# Designing a minibinder against a NIPSNAP protein

The target is a NIPSNAP protein from Roseobacteraceae, or possibly one domain of it.

Target sequence: MISCTVRYEIDPDKLPEFEIYAKAWLHLVVKLGGIHHGYHMPHEGPNDIAYCHFSFASLADYEAYRAKMWDDPECLRAYEHAKATKCIRRYDRSFTKPMFNGATVDELGL

The starting design is a minibinder of 84 residues: SAAAFARLRRELRRFFDAEFSSRREERRAAARLRRLLRAVYTPEELREFRKRITKRGVFLLLERVFADENGRIEGEDAAFFAMP

Backbone model:
Amino acid sequence: MISCTVRYEIDPDKLPEFEIYAKAWLHLVVKLGGIHHGYHMPHEGPNDIAYCHFSFASLADYEAYRAKMWDDPECLRAYEHAKATKCIRRYDRSFTKPMFNGATVDELGL
Amino acid sequence: SAAAFARLRRELRRFFDAEFSSRREERRAAARLRRLLRAVYTPEELREFRKRITKRGVFLLLERVFADENGRIEGEDAAFFAMP
Repeated sequence: MISCTVRYEIDPDKLPEFEIYAKAWLHLVVKLGGIHHGYHMPHEGPNDIAYCHFSFASLADYEAYRAKMWDDPECLRAYEHAKATKCIRRYDRSFTKPMFNGATVDELGL
Repeated sequence: SAAAFARLRRELRRFFDAEFSSRREERRAAARLRRLLRAVYTPEELREFRKRITKRGVFLLLERVFADENGRIEGEDAAFFAMP
């Protein structure tokens, strides 16, 4: 299993627009075969940094997921929303592997 | 033109075949490819090209072409690439 973190630099005057985007992707990642771990919005600290975290079985499965999104009308709407609102100024993406294969405290016997 | 598209196909193949000996060489090749894509396509055509390439299962390679030296994408391109 691999996990992805997307770090968003958002327009702080467009947090409501980003919320609409995030709600859509919470659903759409799952619809298209991923596991979504949620969004973390600004609270204390910078007022324009948000994160999302999600997982797929492999990078190959992630690529298949990306390929499918352009045939999904809901994904197209979410894209057009982000394009029209410009709520995302900049982002970066990274992939990591869950330590211990994502084992719980109970599974590790701790 | 046919010549511009032929050059574009060569540069895409070179980049996707991972021929680079260093991170710096990769960044220079990415910058060259970005300039060529923007010279050949209007912004709308470029967006449609990127959708088409993504359907071929090479999204992460395409993302690296458009990322800066810190791995970031900004501006009008961000809406396209930032989707989970």

The site spans target helices, which supply Trp25, Arg66, Trp70, Tyr79 and Lys83, and target strands, which supply Arg90, Tyr91 and Arg93. None of these binders has been made or assayed, so every structure and outcome is a prediction. Each trial mutates the best design so far and is compared with it.

## The strand edge and the helical rim

Problem: Binder Lys55 forms a salt bridge with target Asp71. Binder Glu63 pairs with target Arg93 and hydrogen-bonds to target Tyr91, while binder Arg72 pairs with target Asp92. What do Lys55Asn, Glu63Arg and Arg72Gln do together?

Solution: They are predicted to weaken binding greatly, and no reliable pose emerges. Removing salt bridges while bringing a positive charge near target Arg93 is a plausible cause, though no single mutation can be blamed.

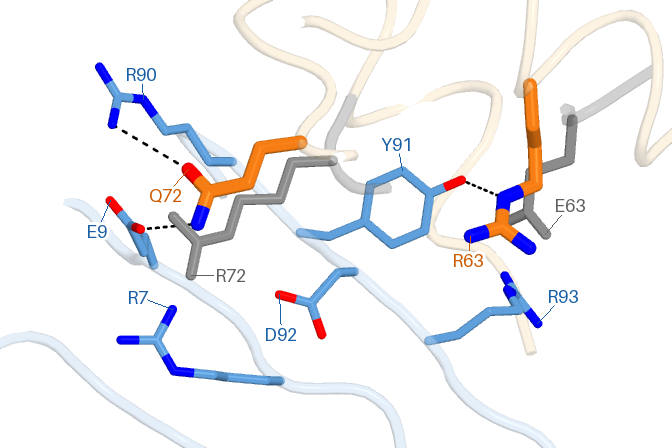
Arg72Gln and Glu63Arg, with old side chains in gray, new ones in orange, and target residues including Tyr91, Asp92 and Arg93 in blue. In every panel, a dashed line is a polar contact in that particular model; some don't hold up in repeat predictions, and the text doesn't count them.

Problem: Binder Ile73 rests against target Tyr91, and their backbones share a hydrogen bond. How does Ile73Gly fare?

Solution: It is a far poorer predicted binder, and its placement is uncertain. Glycine probably costs the loop both its packing on the tyrosine and some rigidity.

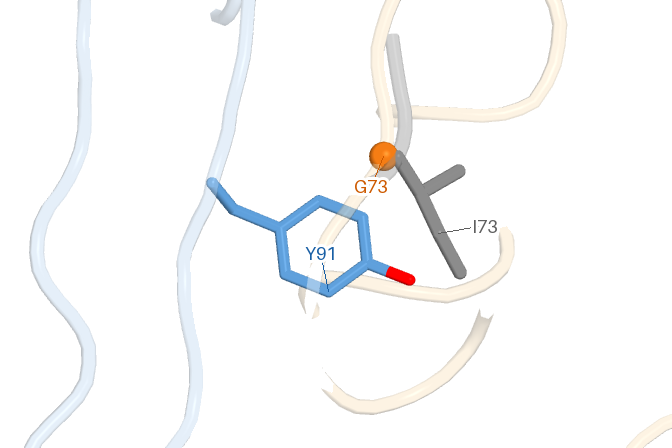
Ile73Gly beside target Tyr91.

Problem: Binder Glu74 forms a salt bridge with target Arg90, and binder Ala79 touches target Ala82 and Lys83. What if Glu74Asp and Ala79Glu accompany Ile73Gly?

Solution: This variant is predicted to bind much more weakly. In the binder, Asp74 keeps the salt bridge, Glu79 adds one with target Lys86, and Gly73 retains only the backbone bond to target Tyr91. The new charge pair apparently cannot make up for the glycine.

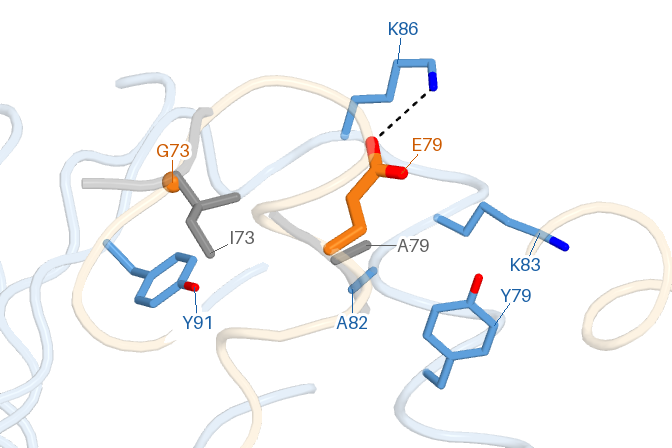
Ala79Glu and Ile73Gly near target Lys83, Lys86 and Tyr91.

Problem: Lys55Tyr puts an aromatic ring in place of the helix 3 lysine that pairs with target Asp71. What follows?

Solution: The mutation is predicted to diminish binding. The tyrosine finds no lasting contact, which suggests that a useful salt bridge is lost with little in return.

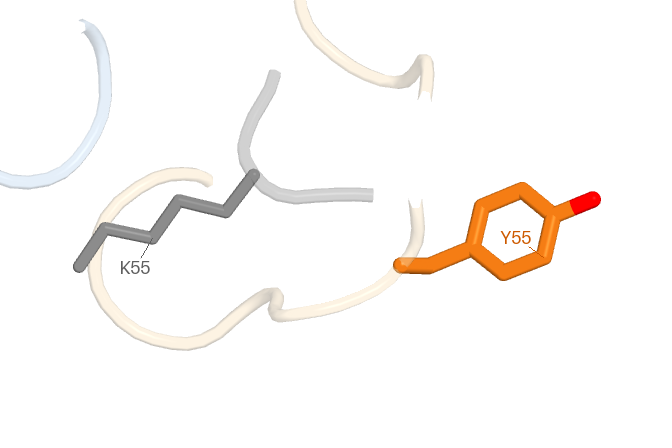
Lys55Tyr, with the old binder laid onto the new pose and no target residue close enough to draw.

## The pocket and its surroundings

Problem: The binder's last residue, Pro84, nestles among target Trp25, Val29 and Phe54, while its backbone hydrogen-bonds to target Tyr62, Arg66 and Arg93. What does Pro84Phe do?

Solution: It is predicted to weaken binding sharply. No dependable pose shows why, but the pocket may be too small for phenylalanine, or the tail may need proline's constrained backbone.

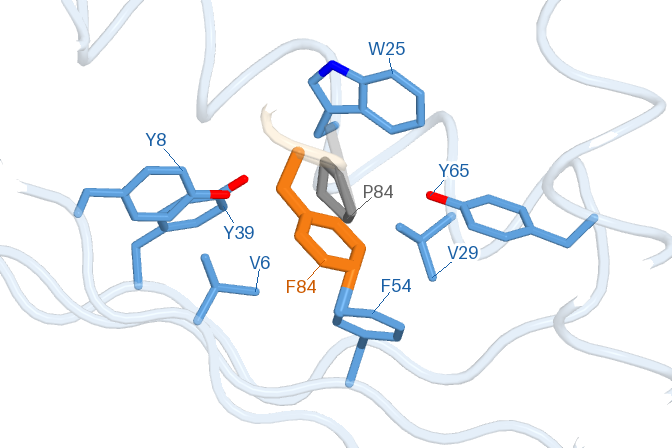
Pro84Phe among target Trp25, Val29, Phe54 and Tyr65.

Problem: Binder Arg47 lies near the like-charged target Lys83, and binder Lys55 pairs with target Asp71. In helix 5, binder Phe81 leans on target Tyr91. How do Arg47Gln, Lys55Leu and Phe81Ile fare?

Solution: The result is a much poorer predicted binder with no settled pose. Losing the salt bridge and the aromatic ring may outweigh any relief from charge repulsion.

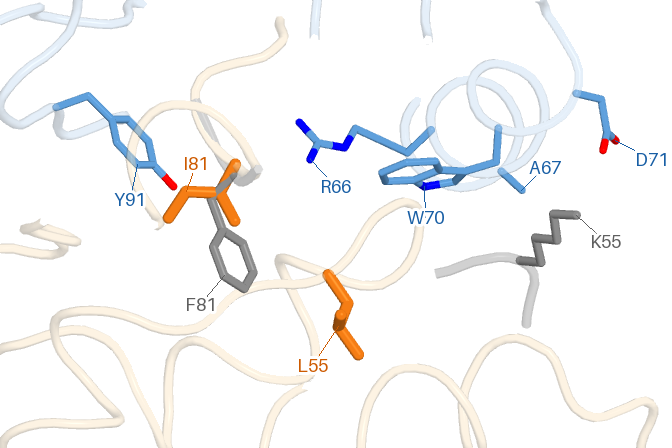
Phe81Ile and Lys55Leu near target Arg66, Trp70, Asp71 and Tyr91.

Problem: Binder Ala78 grazes target Ile88, Arg89 and Tyr91, binder Phe80 lies against target Trp70 and Tyr79, and binder Pro84 occupies the pocket. What comes of Ala78Met, Phe80Leu and Pro84Arg?

Solution: The design is predicted to bind far more weakly and cannot be placed reliably. A long, charged arginine seems ill suited to the pocket, although the other mutations may contribute.

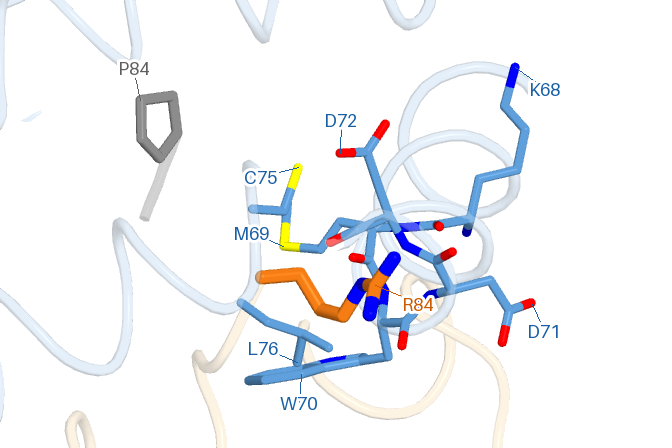
Pro84Arg, with the variant laid onto the earlier design's pose, near target Met69, Trp70 and Asp71.

Problem: In the binder's tail, Met83 touches target Trp25, Met69, Trp70 and Tyr79, and its backbone hydrogen-bonds to target Tyr21, Arg66 and Arg93. What does Met83Pro do?

Solution: It is predicted to strengthen binding and is carried forward. Proline keeps the contacts with target Trp25, Met69 and both arginines but gives up the rest. The contacts alone do not explain the gain; perhaps a stiffer tail has less freedom to lose on binding.

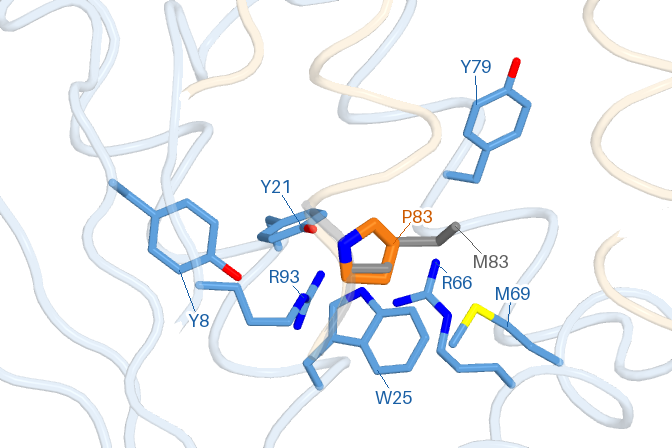
Met83Pro among target Trp25, Arg66, Met69 and Arg93.

Problem: Besides touching target Tyr91, binder Phe81 hydrogen-bonds through its backbone to target Arg93. How does Phe81Leu alone fare?

Solution: It makes a poorer predicted binder. Leucine keeps both contacts and even adds backbone bonds to target Arg66 and Tyr91, so the cause is not obvious. A flat ring may fit against the tyrosine better than a branched chain does.

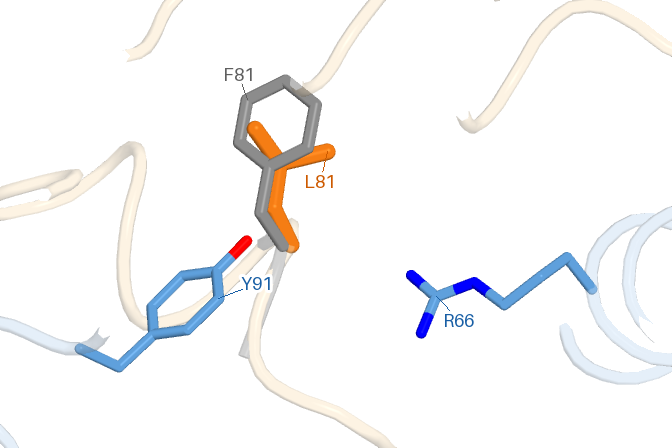
Phe81Leu beside target Arg66 and Tyr91.

## Around target Tyr79 and Tyr91

Problem: Binder Arg47 sits near target Lys83, binder Ile73 against target Tyr91, and binder Ala79 against target Ala82 and Lys83. What happens with Arg47Glu, Ile73Val and Ala79Gln?

Solution: The combination is predicted to boost binding, and all three mutations enter the best design so far. Binder Glu47 forms a salt bridge with target Lys83 and a hydrogen bond with target Tyr79, despite lying near target Glu80. Binder Gln79 adds a hydrogen bond to the backbone of target Ile88, and valine preserves isoleucine's contacts. The charge reversal and new hydrogen bonds are plausible contributors.

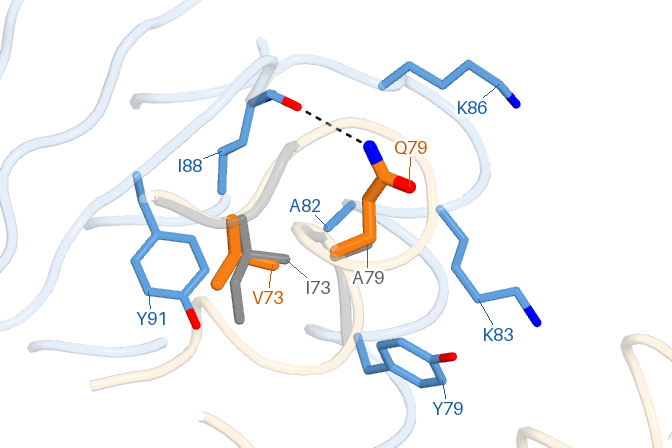
Ala79Gln and Ile73Val near target Ala82, Lys83, Ile88 and Tyr91.

Problem: Binder Val73 now meets target Tyr91 through both side chain and backbone. What does the reversal Val73Ile do?

Solution: Predicted binding is about the same, and valine stays. Both residues make the same contacts, so the previous gain probably comes from Arg47Glu, Ala79Gln or both.

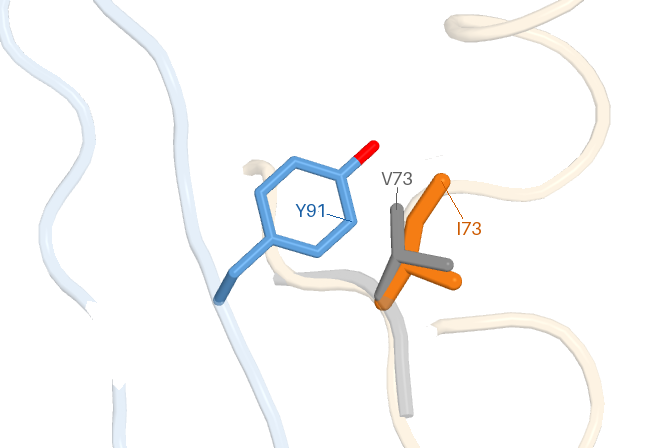
Val73Ile beside target Tyr91.

Problem: Binder Phe81 still rests on target Tyr91. How does Phe81Leu fare in this updated design?

Solution: Here it is predicted to diminish binding greatly. Leucine makes the same contacts as in its earlier trial, but binder Pro84 loses touch with target Cys52 and Tyr65 while gaining a backbone bond to target Arg93. The ring may help seat the tail in the pocket.

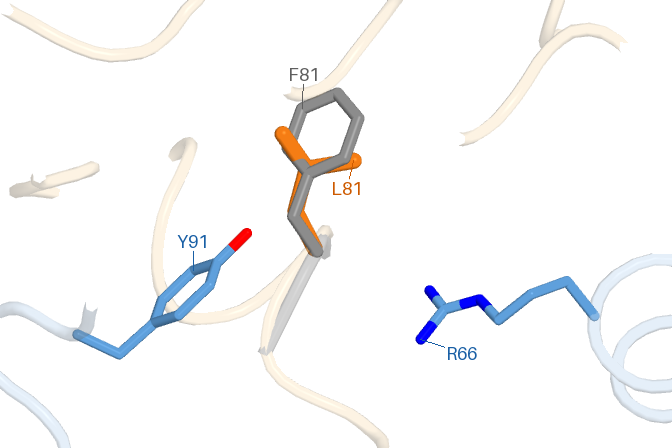
Phe81Leu with target Arg66 and Tyr91.

Problem: Binder Glu74 pairs with target Arg90, binder Phe80 touches target Trp70 and Tyr79, and binder Phe81 touches target Tyr91. What results from Glu74Ser, Phe80Leu and Phe81Leu?

Solution: A far poorer predicted binder results. Serine loses the salt bridge, binder Leu80 misses target Trp70, and binder Glu47 parts from target Tyr79. Phe81Leu alone causes a large drop, so the cost of the other mutations is unclear.

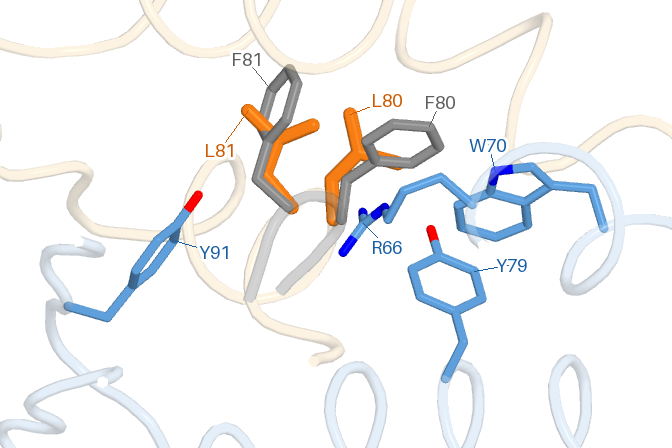
Phe81Leu and Phe80Leu near target Arg66, Trp70, Tyr79 and Tyr91.

## The binder's loops and fifth helix

Problem: Binder Val58, in a loop, only brushes target Glu63. What is the effect of Val58Gly?

Solution: Predicted binding hardly changes, and the mutation is not kept. Glycine makes the same glancing contact, suggesting that the valine side chain contributes little.

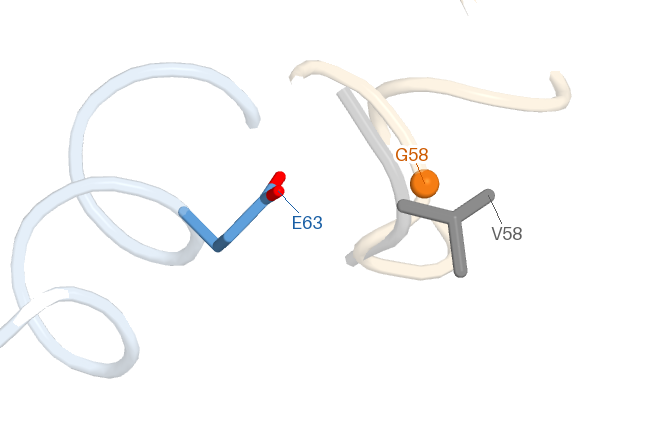
Val58Gly near target Glu63.

Problem: Binder Val73 and Phe81 both contact target Tyr91, while binder Phe80 meets target Trp70 and Tyr79. How do Val73Ile, Phe80Val and Phe81Tyr fare?

Solution: Together they are predicted to weaken binding severely. Binder Val80 scarcely reaches those rings. Binder Tyr81 still touches target Tyr91, but binder Pro84 trades backbone bonds to target Tyr65 and Arg66 for bonding to target Arg93. Since Val73Ile alone is neutral, one or both phenylalanine replacements are probably responsible.

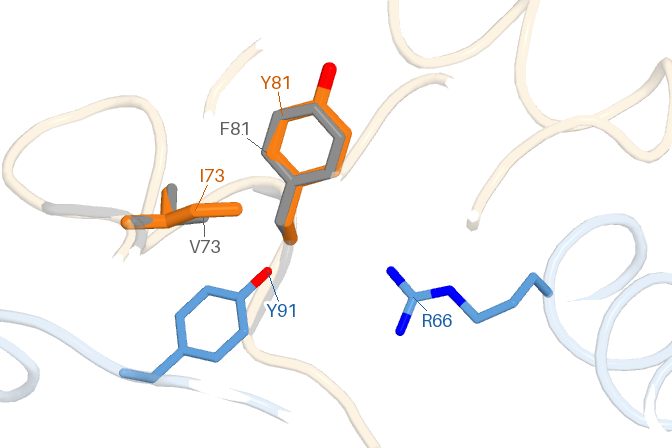
Phe81Tyr and Val73Ile beside target Arg66 and Tyr91.

Problem: Binder Arg72 now forms salt bridges with target Glu9 and Asp92, close to the like-charged target Arg7. What does Arg72Met do?

Solution: It leaves predicted binding essentially unchanged, and arginine stays. Methionine lies against target Glu9, Arg90, Tyr91 and Asp92, so packing may substitute for a mixture of attraction and repulsion.

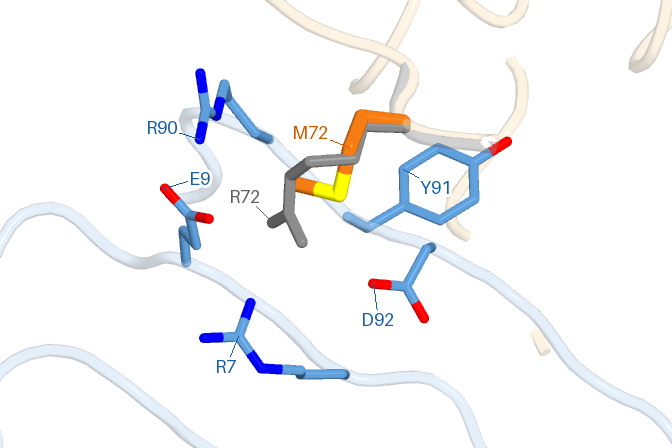
Arg72Met among target Arg7, Glu9, Arg90, Tyr91 and Asp92.

Problem: Binder Arg72 pairs with target Glu9 and Asp92, and binder Phe80 and Phe81 cover target Trp70, Tyr79 and Tyr91 between them. What follows from Arg72Ala, Phe80Lys and Phe81His?

Solution: The variant is predicted to bind much more weakly, with no trustworthy pose. Charged or polar side chains probably suit these aromatic surfaces poorly, but the three effects cannot be separated.

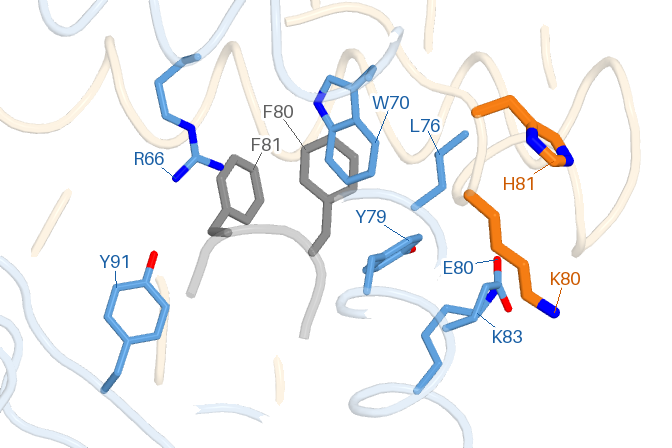
Phe81His and Phe80Lys, with the variant laid onto the earlier design's pose, near target Trp70, Tyr79 and Tyr91.

Problem: Val58Phe enlarges the binder loop residue that skims target Glu63. How does it fare?

Solution: It is a comparable predicted binder and is not carried forward. The ring also makes only faint contact, so this position appears indifferent to size.

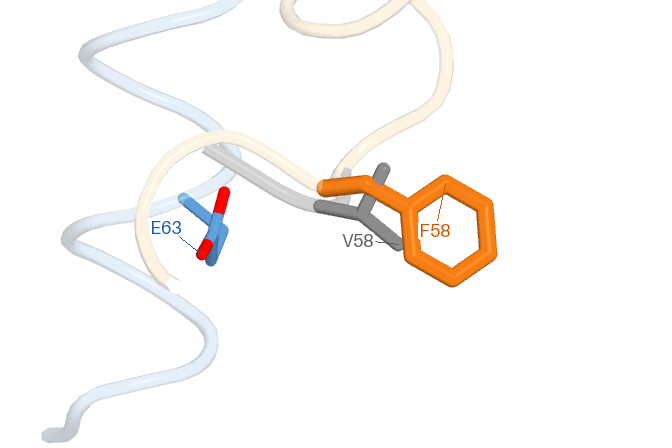
Val58Phe near target Glu63.

## The whole interface

The best design overall carries Arg47Glu, Ile73Val, Ala79Gln and Met83Pro, and is predicted to bind far more tightly than the starting design, with a confidently modelled interface.

Final sequence: SAAAFARLRRELRRFFDAEFSSRREERRAAARLRRLLRAVYTPEELEEFRKRITKRGVFLLLERVFADENGRVEGEDAQFFAPP

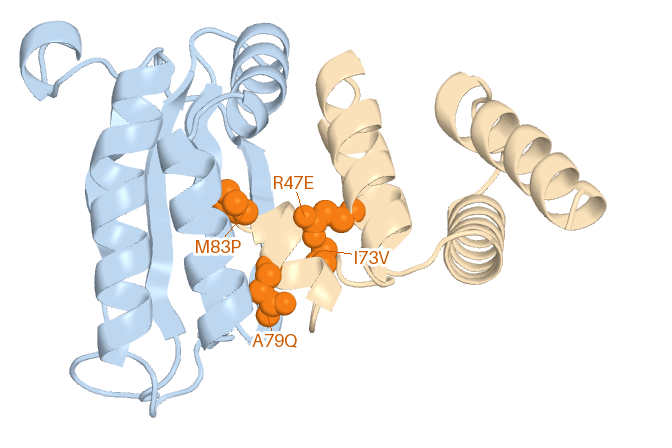
The final complex, with the target in pale blue, the binder in pale orange and side chains that differ from the start as orange spheres.

The predictions favor a binder ending in Pro83 and Pro84, whose compact rings sit by target Trp25 while the backbone hydrogen-bonds to target arginines and tyrosines. They favor binder Phe81 and either Val73 or Ile73 against target Tyr91. Binder Phe80 appears to suit target Trp70 and Tyr79, though it is never mutated alone.

Around this core, the predictions favor complementary polar groups: binder Lys55 opposite target Asp71 and, judged as a pair, binder Glu47 by target Lys83 and binder Gln79 by the backbone of target Ile88. Binder Glu63 and Glu74 pair with target arginines, and binder Phe59 and Leu60 cover target Tyr62, but no trial isolates their value. Binder position 58 tolerates glycine or phenylalanine, and position 72 accepts methionine.

In the binder, the predictions argue against glycine at 73, tyrosine at 55, leucine at 81 and a bulky residue at 84.